# Changes to a minibinder against a Bacillaceae DUF3885 protein

The starting design is a 72-residue minibinder that lays its first strand against a strand of the target, a DUF3885 domain-containing protein from Bacillaceae.

Target: MLLDEYLDRNFPNLPICPPLFYNWNIGIRFELGDPKEENDIKYMERVYKRALTLFKSINDKNDEIYLVSYDDRLIKKRFKNKYKTKFFTSYLQDKNDKYRIQIHELPFQNLEEDEDNEWCTLRYTMKCKSKDLKISSLLKAYFNTNMAPIYFVNLNKGAIFHIYDDRGCDLIASKIESIKNIYITYKDWILDYDREKIDKVFKDK

Starting design: MRLRDFIDLSLVDRMFGSARHEGIRLAKYELDDGRFVLFVSTPDSAELHRFDTRSELNRFIDRNYPDFPGLR

Backbone model:
């Protein structure tokens, strides 16, 4: 199933943009990095550990997922960034050459910030099975490079996991039951600011 | 005020996030040399902040602008 058909059916009227959690009614917002941690190494260790743990909890090895990334660029520069198009395929297990990155040029998502019409948005997508990703290596590279944030769209679970930066991530679902176990297991990782709203969604289900 | 009034856009690689909250706009940019810029604006003013790493940028935002959920 193509990504846009899947989203239209399972997440109708969802704007796929930050902040994903506030754009949908069934979701959880998790804290990755510790804002009080002054040691950069320890800070990033928690970021990696939590991001990897959540990814593996959401996605079973045989699930089909879309990796989706948006990259907002000056129109004059939109083709100079060919090396970022290989980022997703560099982290495939066993050199799976059947997976392809697709690139779509879209109108700039933040039109009110582009009075001179100088910006565009590039959407990078790759569909693969979860088991075919070197996910630990991908996440480490994501946080150590300047790649745009990644959406992981799970086509089997009806869930979207969005790592927006080292501070946190969003998990949304088409059905509460799809992510209820993750809510229960990782309650302590929920961002305190949104905890009451999130608890209201999940506590009676 | 616009980003081009504060920095040569030829130095900018991409914008990777923006949000508005209570009359303040924050926008995050990555430069071609791998450094980062936060552009902070209101109708009457603007500031440009520079950072060597993405973590430094994010910690600055968390410390100084904790009420910007659109940049999470």
């Amino acid at each position: 199933m193509l990504l846009d058909e899947y989203l239209d059916r399972n997440f109708p009227n969802l704007p796929i943009c930050p902040p994903l959690f506030y754009n949908w009614n069934i979701g959880i917002r998790f804290e990755l990095g510790d804002p009080k941690e002054e040691n950069d190494i320890k800070y990033m260790e928690r970021v990696y550990k939590r991001a990897l743990t959540l990814f593996k909890s959401i996605n079973d090895k045989n699930d089909e997922i879309y990796l989706v990334s948006y990259d907002d660029r000056l129109i004059k520069k939109r083709f100079k960034n060919k090396y970022k198009t290989k980022f997703f395929t560099s982290y495939l297990q066993d050199k799976n050459d059947k997976y392809r990155i697709q690139i779509h040029e879209l109108p700039f998502q933040n039109l009110e910030e582009d009075e001179d019409n100088e910006w565009c948005t590039l959407r990078y997508t790759m569909k693969c099975k979860s088991k075919d990703l070197k996910i630990s290596s991908l996440l480490k590279a994501y946080f150590n490079t300047n790649m745009a944030p990644i959406y992981f769209v799970n086509l089997n679970k009806g869930a979207i996991f969005h790592i927006y930066d080292d501070r946190g991530c969003d998990l949304i679902a088409s059905k509460i039951e799809s992510i209820k176990n993750i809510y229960i297991t990782y309650k302590d990782w929920i961002l305190d600011y949104d905890r009451e709203k999130i608890d209201k969604v999940f506590k009676d289900k | 005020m616009r980003l081009r009034d504060f920095i040569d856009l030829s130095l900018v690689d991409r914008m990777f996030g923006s949000a508005r909250h209570e009359g303040i706009r924050l926008a995050k940019y990555e430069l071609d040399d791998g450094r980062f810029v936060l552009f902070v604006s209101t109708p009457d003013s603007a500031e440009l902040h520079r950072f060597d790493t993405r973590s430094e940028l994010n910690r600055f935002i968390d410390r100084n602008y904790p009420d910007f959920p659109g940049l999470r």

Binder Met15 pairs its backbone with target Asp72 and rests its side chain among target Phe108, Asn110 and Trp119. Binder arginines meet an acidic target loop spanning Glu112 to Glu118, while the binder's helix faces target Asp40, Asp166 and Arg167. All structures are predictions, and effects on binding are computed from them, not measured. Each variant is made from and compared with the current lead, initially the starting design.

## p.Met15Phe and p.Ser55Arg

Computed binding goes up with p.Met15Phe and p.Ser55Arg, and this variant becomes the current lead. Binder Phe15 keeps methionine's contacts and also reaches target Glu113. On the helix, Ser55 only grazes the target, whereas Arg55 lies against target Tyr43 and forms a salt bridge with Asp40. Either larger side chain could supply the gain.

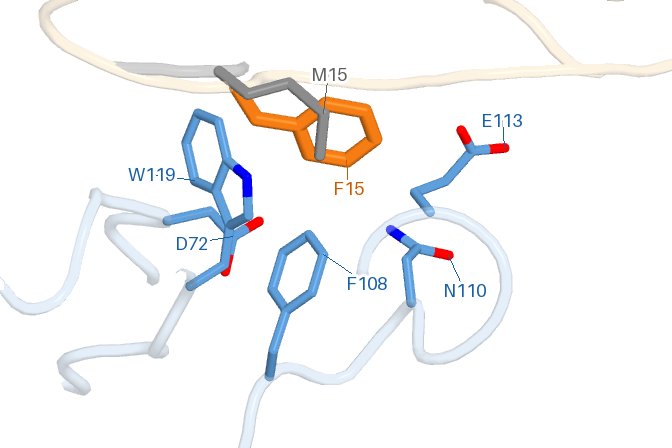
p.Met15Phe, with the old side chain gray, the new one orange, and target Asp72, Phe108 and Trp119 among the residues in blue. Only one of the repeated predictions is pictured each time, with dashes for its possible hydrogen bonds; the text follows the consensus of the predictions, so the two can differ.

## p.Ser10Asp, p.Ser18Ala and p.Asp32Asn

Predicted binding is unchanged by p.Ser10Asp, p.Ser18Ala and p.Asp32Asn, so the current lead stays. Binder loop residue 10 retains its backbone hydrogen bond to target Lys77. Ala18 still touches target Glu113 but loses serine's hydrogen bond, and neutral Asn32 trades salt bridges with target Lys77 and Lys80 for a hydrogen bond to Lys77.

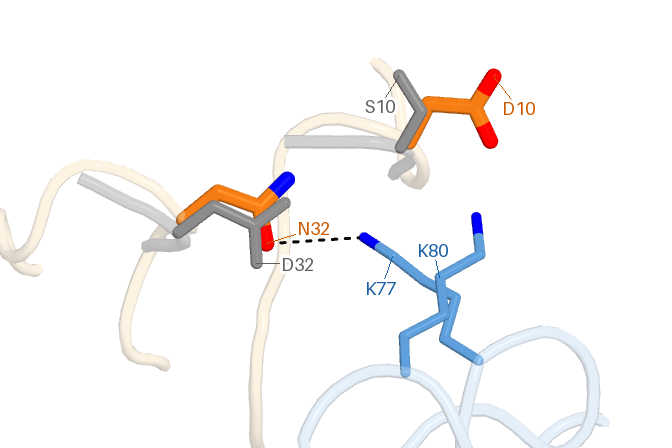
p.Asp32Asn and p.Ser10Asp beside target Lys77 and Lys80.

## p.Ser10Asp, p.Glu30Leu and p.Pro69Ile

The calculation favors p.Ser10Asp with p.Glu30Leu and p.Pro69Ile, and all are carried forward. This time binder Asp10 gains a salt bridge to target Lys76. On the second strand, Leu30 stays against target Asn146 without glutamate's hydrogen bond. Loop residue Ile69 covers target Tyr22 and Tyr193, as proline does, but loses a backbone hydrogen bond to target Arg29. The added charge pair or better nonpolar packing may be responsible.

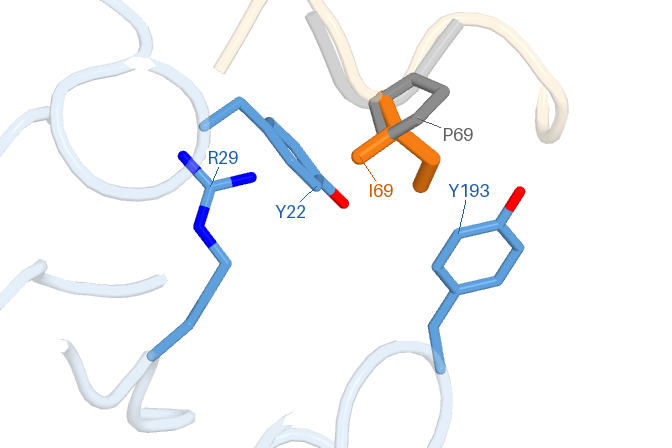
p.Pro69Ile with target Tyr22, Arg29 and Tyr193.

## p.Leu9Met and p.Leu11Glu

With p.Leu9Met and p.Leu11Glu, predicted affinity holds about level, and neither is kept. In this binder loop, methionine takes over leucine's nonpolar contact with target Leu74, while residue 11 only brushes target Lys77, with or without a charge.

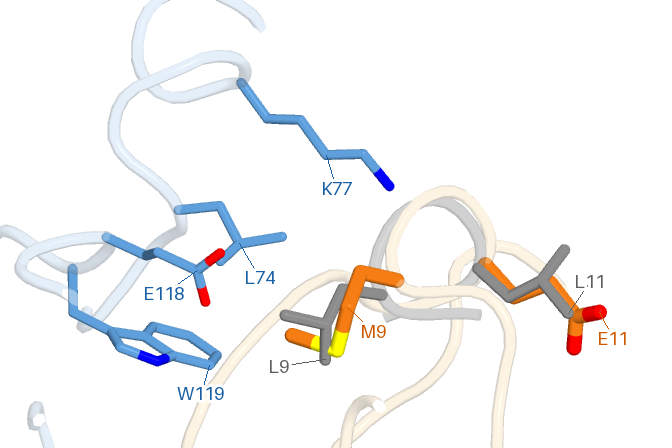
p.Leu9Met and p.Leu11Glu near target Leu74, Lys77 and Trp119.

## p.Ser18Leu and p.Arg55Gly

The variant carrying p.Ser18Leu and p.Arg55Gly is predicted to bind about as well as the current lead, which stands. Binder Leu18 replaces a hydrogen bond to target Glu113 with packing. Gly55 gives up arginine's contacts with target Glu37, Asp40 and Tyr43, suggesting that these are dispensable or that gains elsewhere offset them.

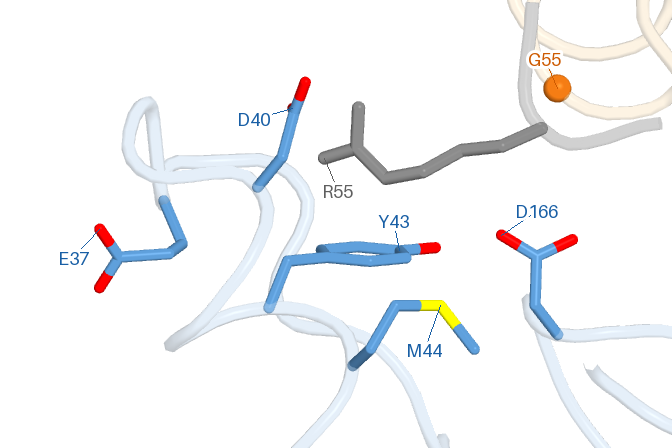
p.Arg55Gly facing target Glu37, Asp40 and Tyr43.

## p.Leu9Trp and p.Arg20Lys

Computed binding hardly moves with p.Leu9Trp and p.Arg20Lys, and the pair is dropped. Binder Trp9 keeps target Leu74, reaches Trp119 and donates a hydrogen bond to Glu118. Binder Lys20 holds the salt bridge to target Glu112 but not to Glu113. The effects may cancel, or both may be small.

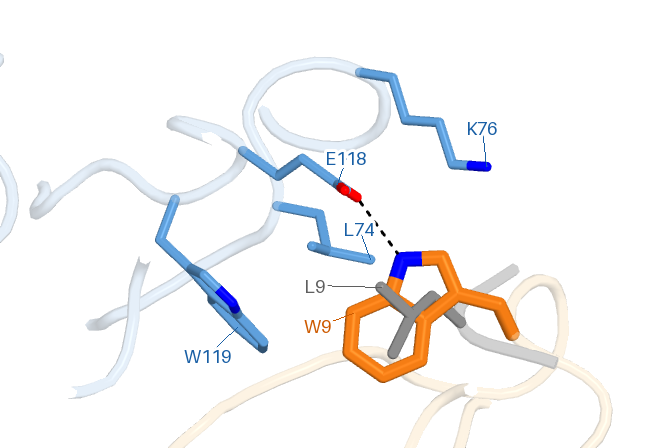
p.Leu9Trp among target Leu74, Glu118 and Trp119.

## p.Arg20Asn and p.Arg72Glu

Predicted affinity falls with p.Arg20Asn and p.Arg72Glu, which are left behind. Short, neutral Asn20 loses the first strand's salt bridges to target Glu112 and Glu113, a plausible cause. At the binder's C-terminus, Glu72 touches target Pro19 and Tyr164. It removes the like-charge encounter with target Arg167 but forms no salt bridge there.

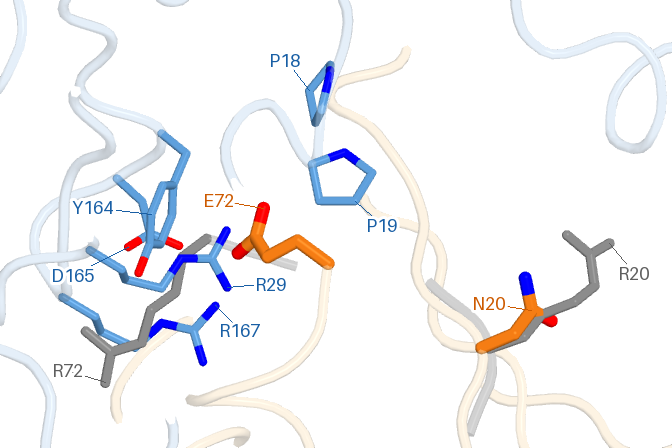
p.Arg72Glu and p.Arg20Asn, with the old binder overlaid on the new pose, and target Pro19, Tyr164 and Arg167.

## p.Val12Ile, p.Asp13Leu and p.Lys28Gln

Together, p.Val12Ile, p.Asp13Leu and p.Lys28Gln are disfavored by the calculation and not kept. The binder shifts: Ile12 meets target Trp119 but loses a backbone hydrogen bond to Lys77, and Leu13 exchanges a salt bridge with target Arg73 for backbone pairing with Asp72. Binder Gln28 removes a positive charge near target Arg167, but any relief seems outweighed by the rearrangement.

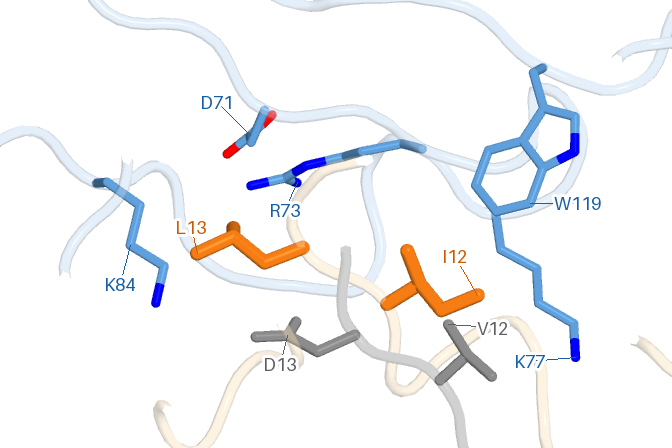
p.Val12Ile and p.Asp13Leu with target Arg73, Lys77 and Trp119.

## p.Phe15Met, p.Leu30Glu and p.Arg55Ser

Restoring starting residues through p.Phe15Met, p.Leu30Glu and p.Arg55Ser sends computed binding sharply down, so the current lead stays. Binder Met15 keeps its backbone pairing but no longer fits against target Asp72, Asn110 or Glu113. Glu30 regains its hydrogen bond to target Asn146, and Ser55 falls short of target Asp40 and Tyr43. Since glycine is tolerated at 55 in another variant, positions 15 and 30 are the likelier causes.

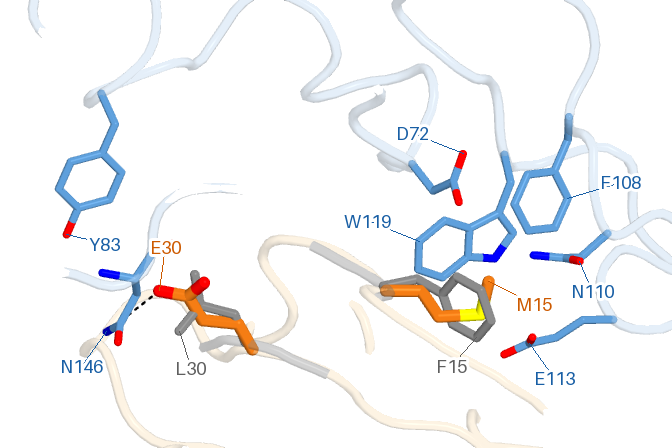
p.Phe15Met and p.Leu30Glu with target Phe108, Trp119 and Asn146.

## p.Arg4Pro, p.Arg20Met and p.Tyr29Arg

Predicted binding is greatly reduced by p.Arg4Pro, p.Arg20Met and p.Tyr29Arg, and all are discarded. None of the new residues keeps a stable hold on the target. Pro4 forfeits salt bridges to target Asp116 and Glu118, Met20 those to target Glu112 and Glu113, and Arg29 the aromatic contact with target Trp119. Much of the grip on the acidic loop thus disappears at once.

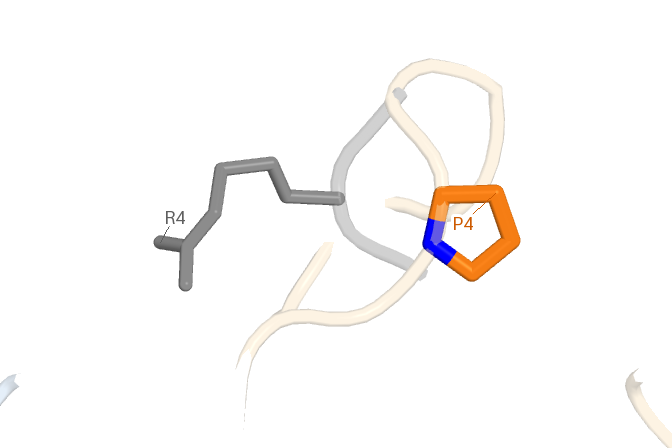
p.Arg4Pro, with the old binder overlaid on the new pose and no target residue near enough to draw.

## p.Leu9Met, p.Ser41Arg and p.Leu71Gly

Predicted affinity rises with p.Leu9Met, p.Ser41Arg and p.Leu71Gly, making this variant the current lead. From the binder's third strand, where serine makes no lasting contact, Arg41 forms a salt bridge with target Glu113, which binder Arg20 releases. Met9 stays on target Leu74, and Gly71 loses a glancing contact with target Arg167. Arg41 is a plausible contributor, though no variant isolates it.

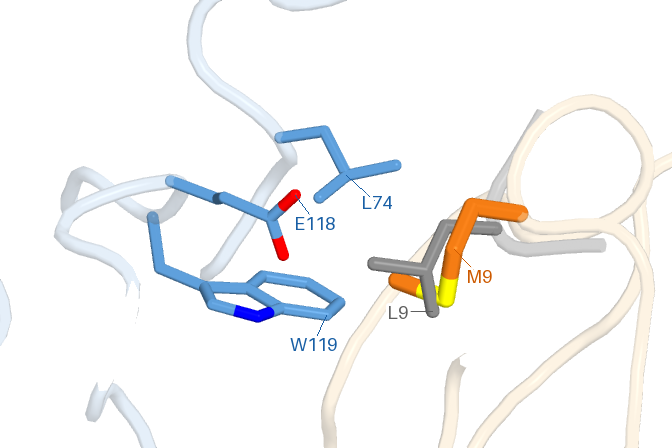
p.Leu9Met beside target Leu74, Glu118 and Trp119.

## p.Asp10Ser, p.Phe15Met and p.Ile69Pro

With p.Asp10Ser, p.Phe15Met and p.Ile69Pro, the design is predicted to bind worse and is set aside. Binder Ser10 loses the salt bridge to target Lys76, Met15 loses packing against target Asp72 and Asn110, and Pro69 touches target Tyr22 instead of Leu191 and Tyr193. This again fits a preference for the broad ring at 15, without proving it.

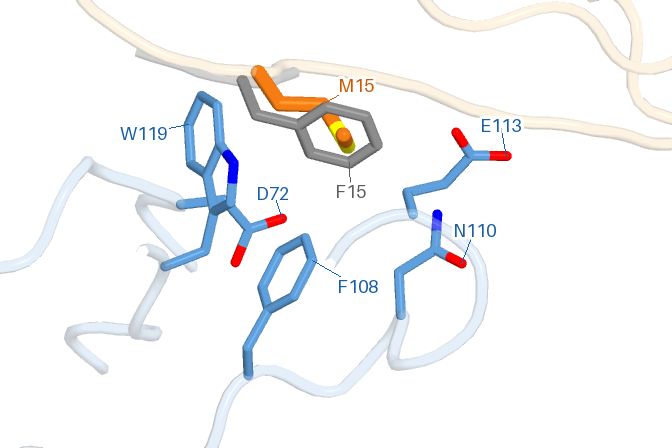
p.Phe15Met among target Asp72, Phe108, Asn110 and Trp119.

## p.Phe15Val, p.Asn58Asp and p.Arg59Lys

The calculation strongly disfavors p.Phe15Val, p.Asn58Asp and p.Arg59Lys as a set, and the current lead stands. Binder Val15 no longer reaches target Asn110 or Glu113. On the helix, Asp58 puts a negative charge beside target Asp166, where asparagine offers a hydrogen bond. Lys59 preserves the salt bridge to target Asp40, so lost packing and repulsion are the more probable costs.

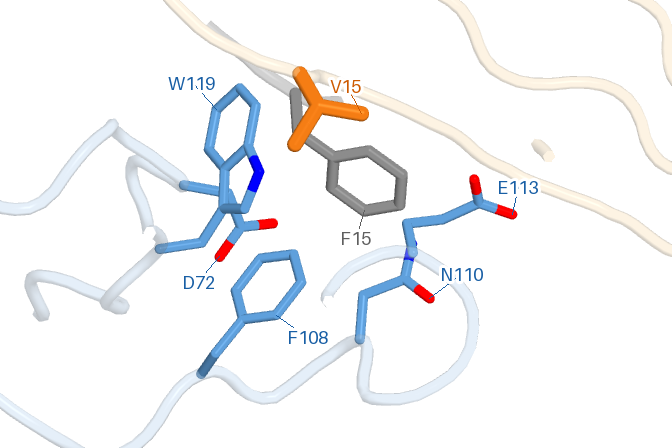
p.Phe15Val with target Phe108, Asn110, Glu113 and Trp119.

## p.Arg14Tyr, p.Ser18Thr and p.Asn58Glu

Computed binding goes far down with p.Arg14Tyr, p.Ser18Thr and p.Asn58Glu, and none is retained. Binder Tyr14 lies against target Arg73 but lacks arginine's salt bridge to Asp71, and Thr18 only skims target Glu113. Glu58 pairs with target Arg167, yet approaches Asp165 and loses the hydrogen bond to Asp166. An acid may again be poorly suited to this spot.

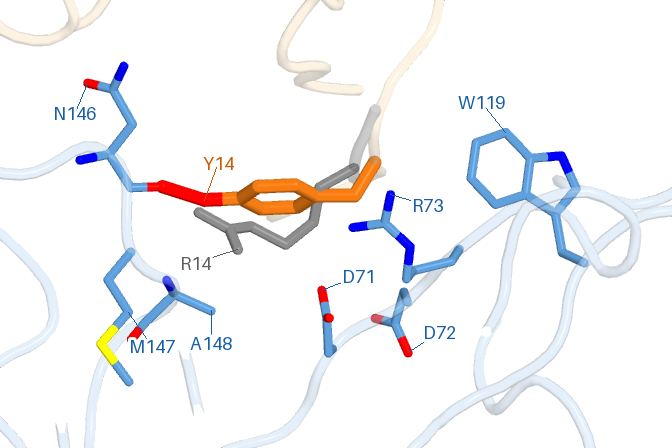
p.Arg14Tyr near target Asp71, Arg73, Asn146 and Ala148.

## p.Arg55Trp, p.Asn58Trp and p.Arg72Phe

Introducing p.Arg55Trp, p.Asn58Trp and p.Arg72Phe reduces predicted binding, leaving the current lead in place. Binder Trp55 contacts target Tyr43 and Met44 but turns a salt bridge with Asp166 into a hydrogen bond. Trp58 largely preserves asparagine's contacts, while Phe72 leaves target Arg29, Tyr164 and Arg167. The extra aromatic surface apparently does not repay these losses.

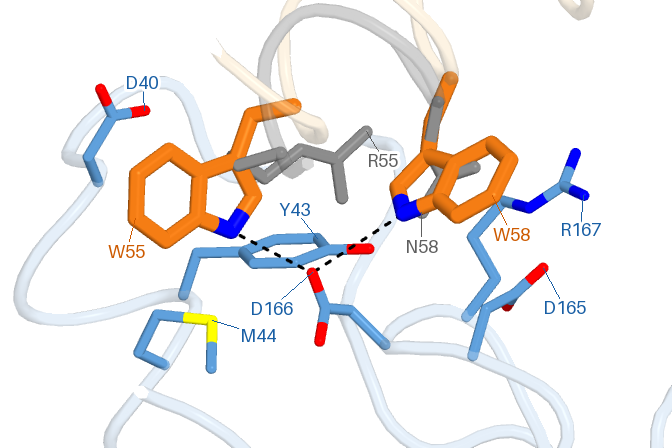
p.Arg55Trp and p.Asn58Trp against target Tyr43, Met44, Asp166 and Arg167.

## The resulting design

The best design carries p.Leu9Met, p.Ser10Asp, p.Met15Phe, p.Glu30Leu, p.Ser41Arg, p.Ser55Arg, p.Pro69Ile and p.Leu71Gly. It is predicted to bind far better than the start, with a confidently modelled interface.

Final design: MRLRDFIDMDLVDRFFGSARHEGIRLAKYLLDDGRFVLFVRTPDSAELHRFDTRRELNRFIDRNYPDFIGGR

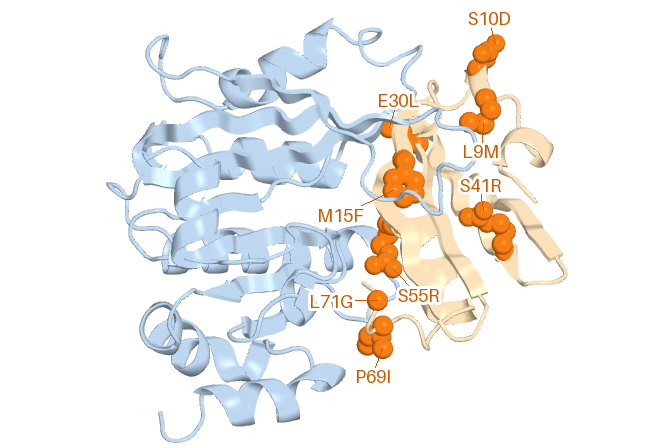
The whole final complex, with the target pale blue, the binder pale orange and side chains that differ from the start as orange spheres.

## What this target wants from a binder

Because changes come in groups, preferences at single positions are inferences. The predictions favor a binder strand paired with target Asp72, carrying Phe15 against target Phe108 and Trp119, preceded by charged Asp13 and Arg14. They favor long basic side chains at binder positions 4, 20 and 41, facing the acidic loop, along with Asp10, aromatic Tyr29, nonpolar Leu30 and Ile69, and a neutral hydrogen-bond donor at 58. Positions 9 and 55 appear more tolerant.

The predictions argue against smaller side chains at binder position 15, acids at 58, stripping charge from the residues facing the acidic loop, and loading positions 55, 58 and 72 with aromatics together.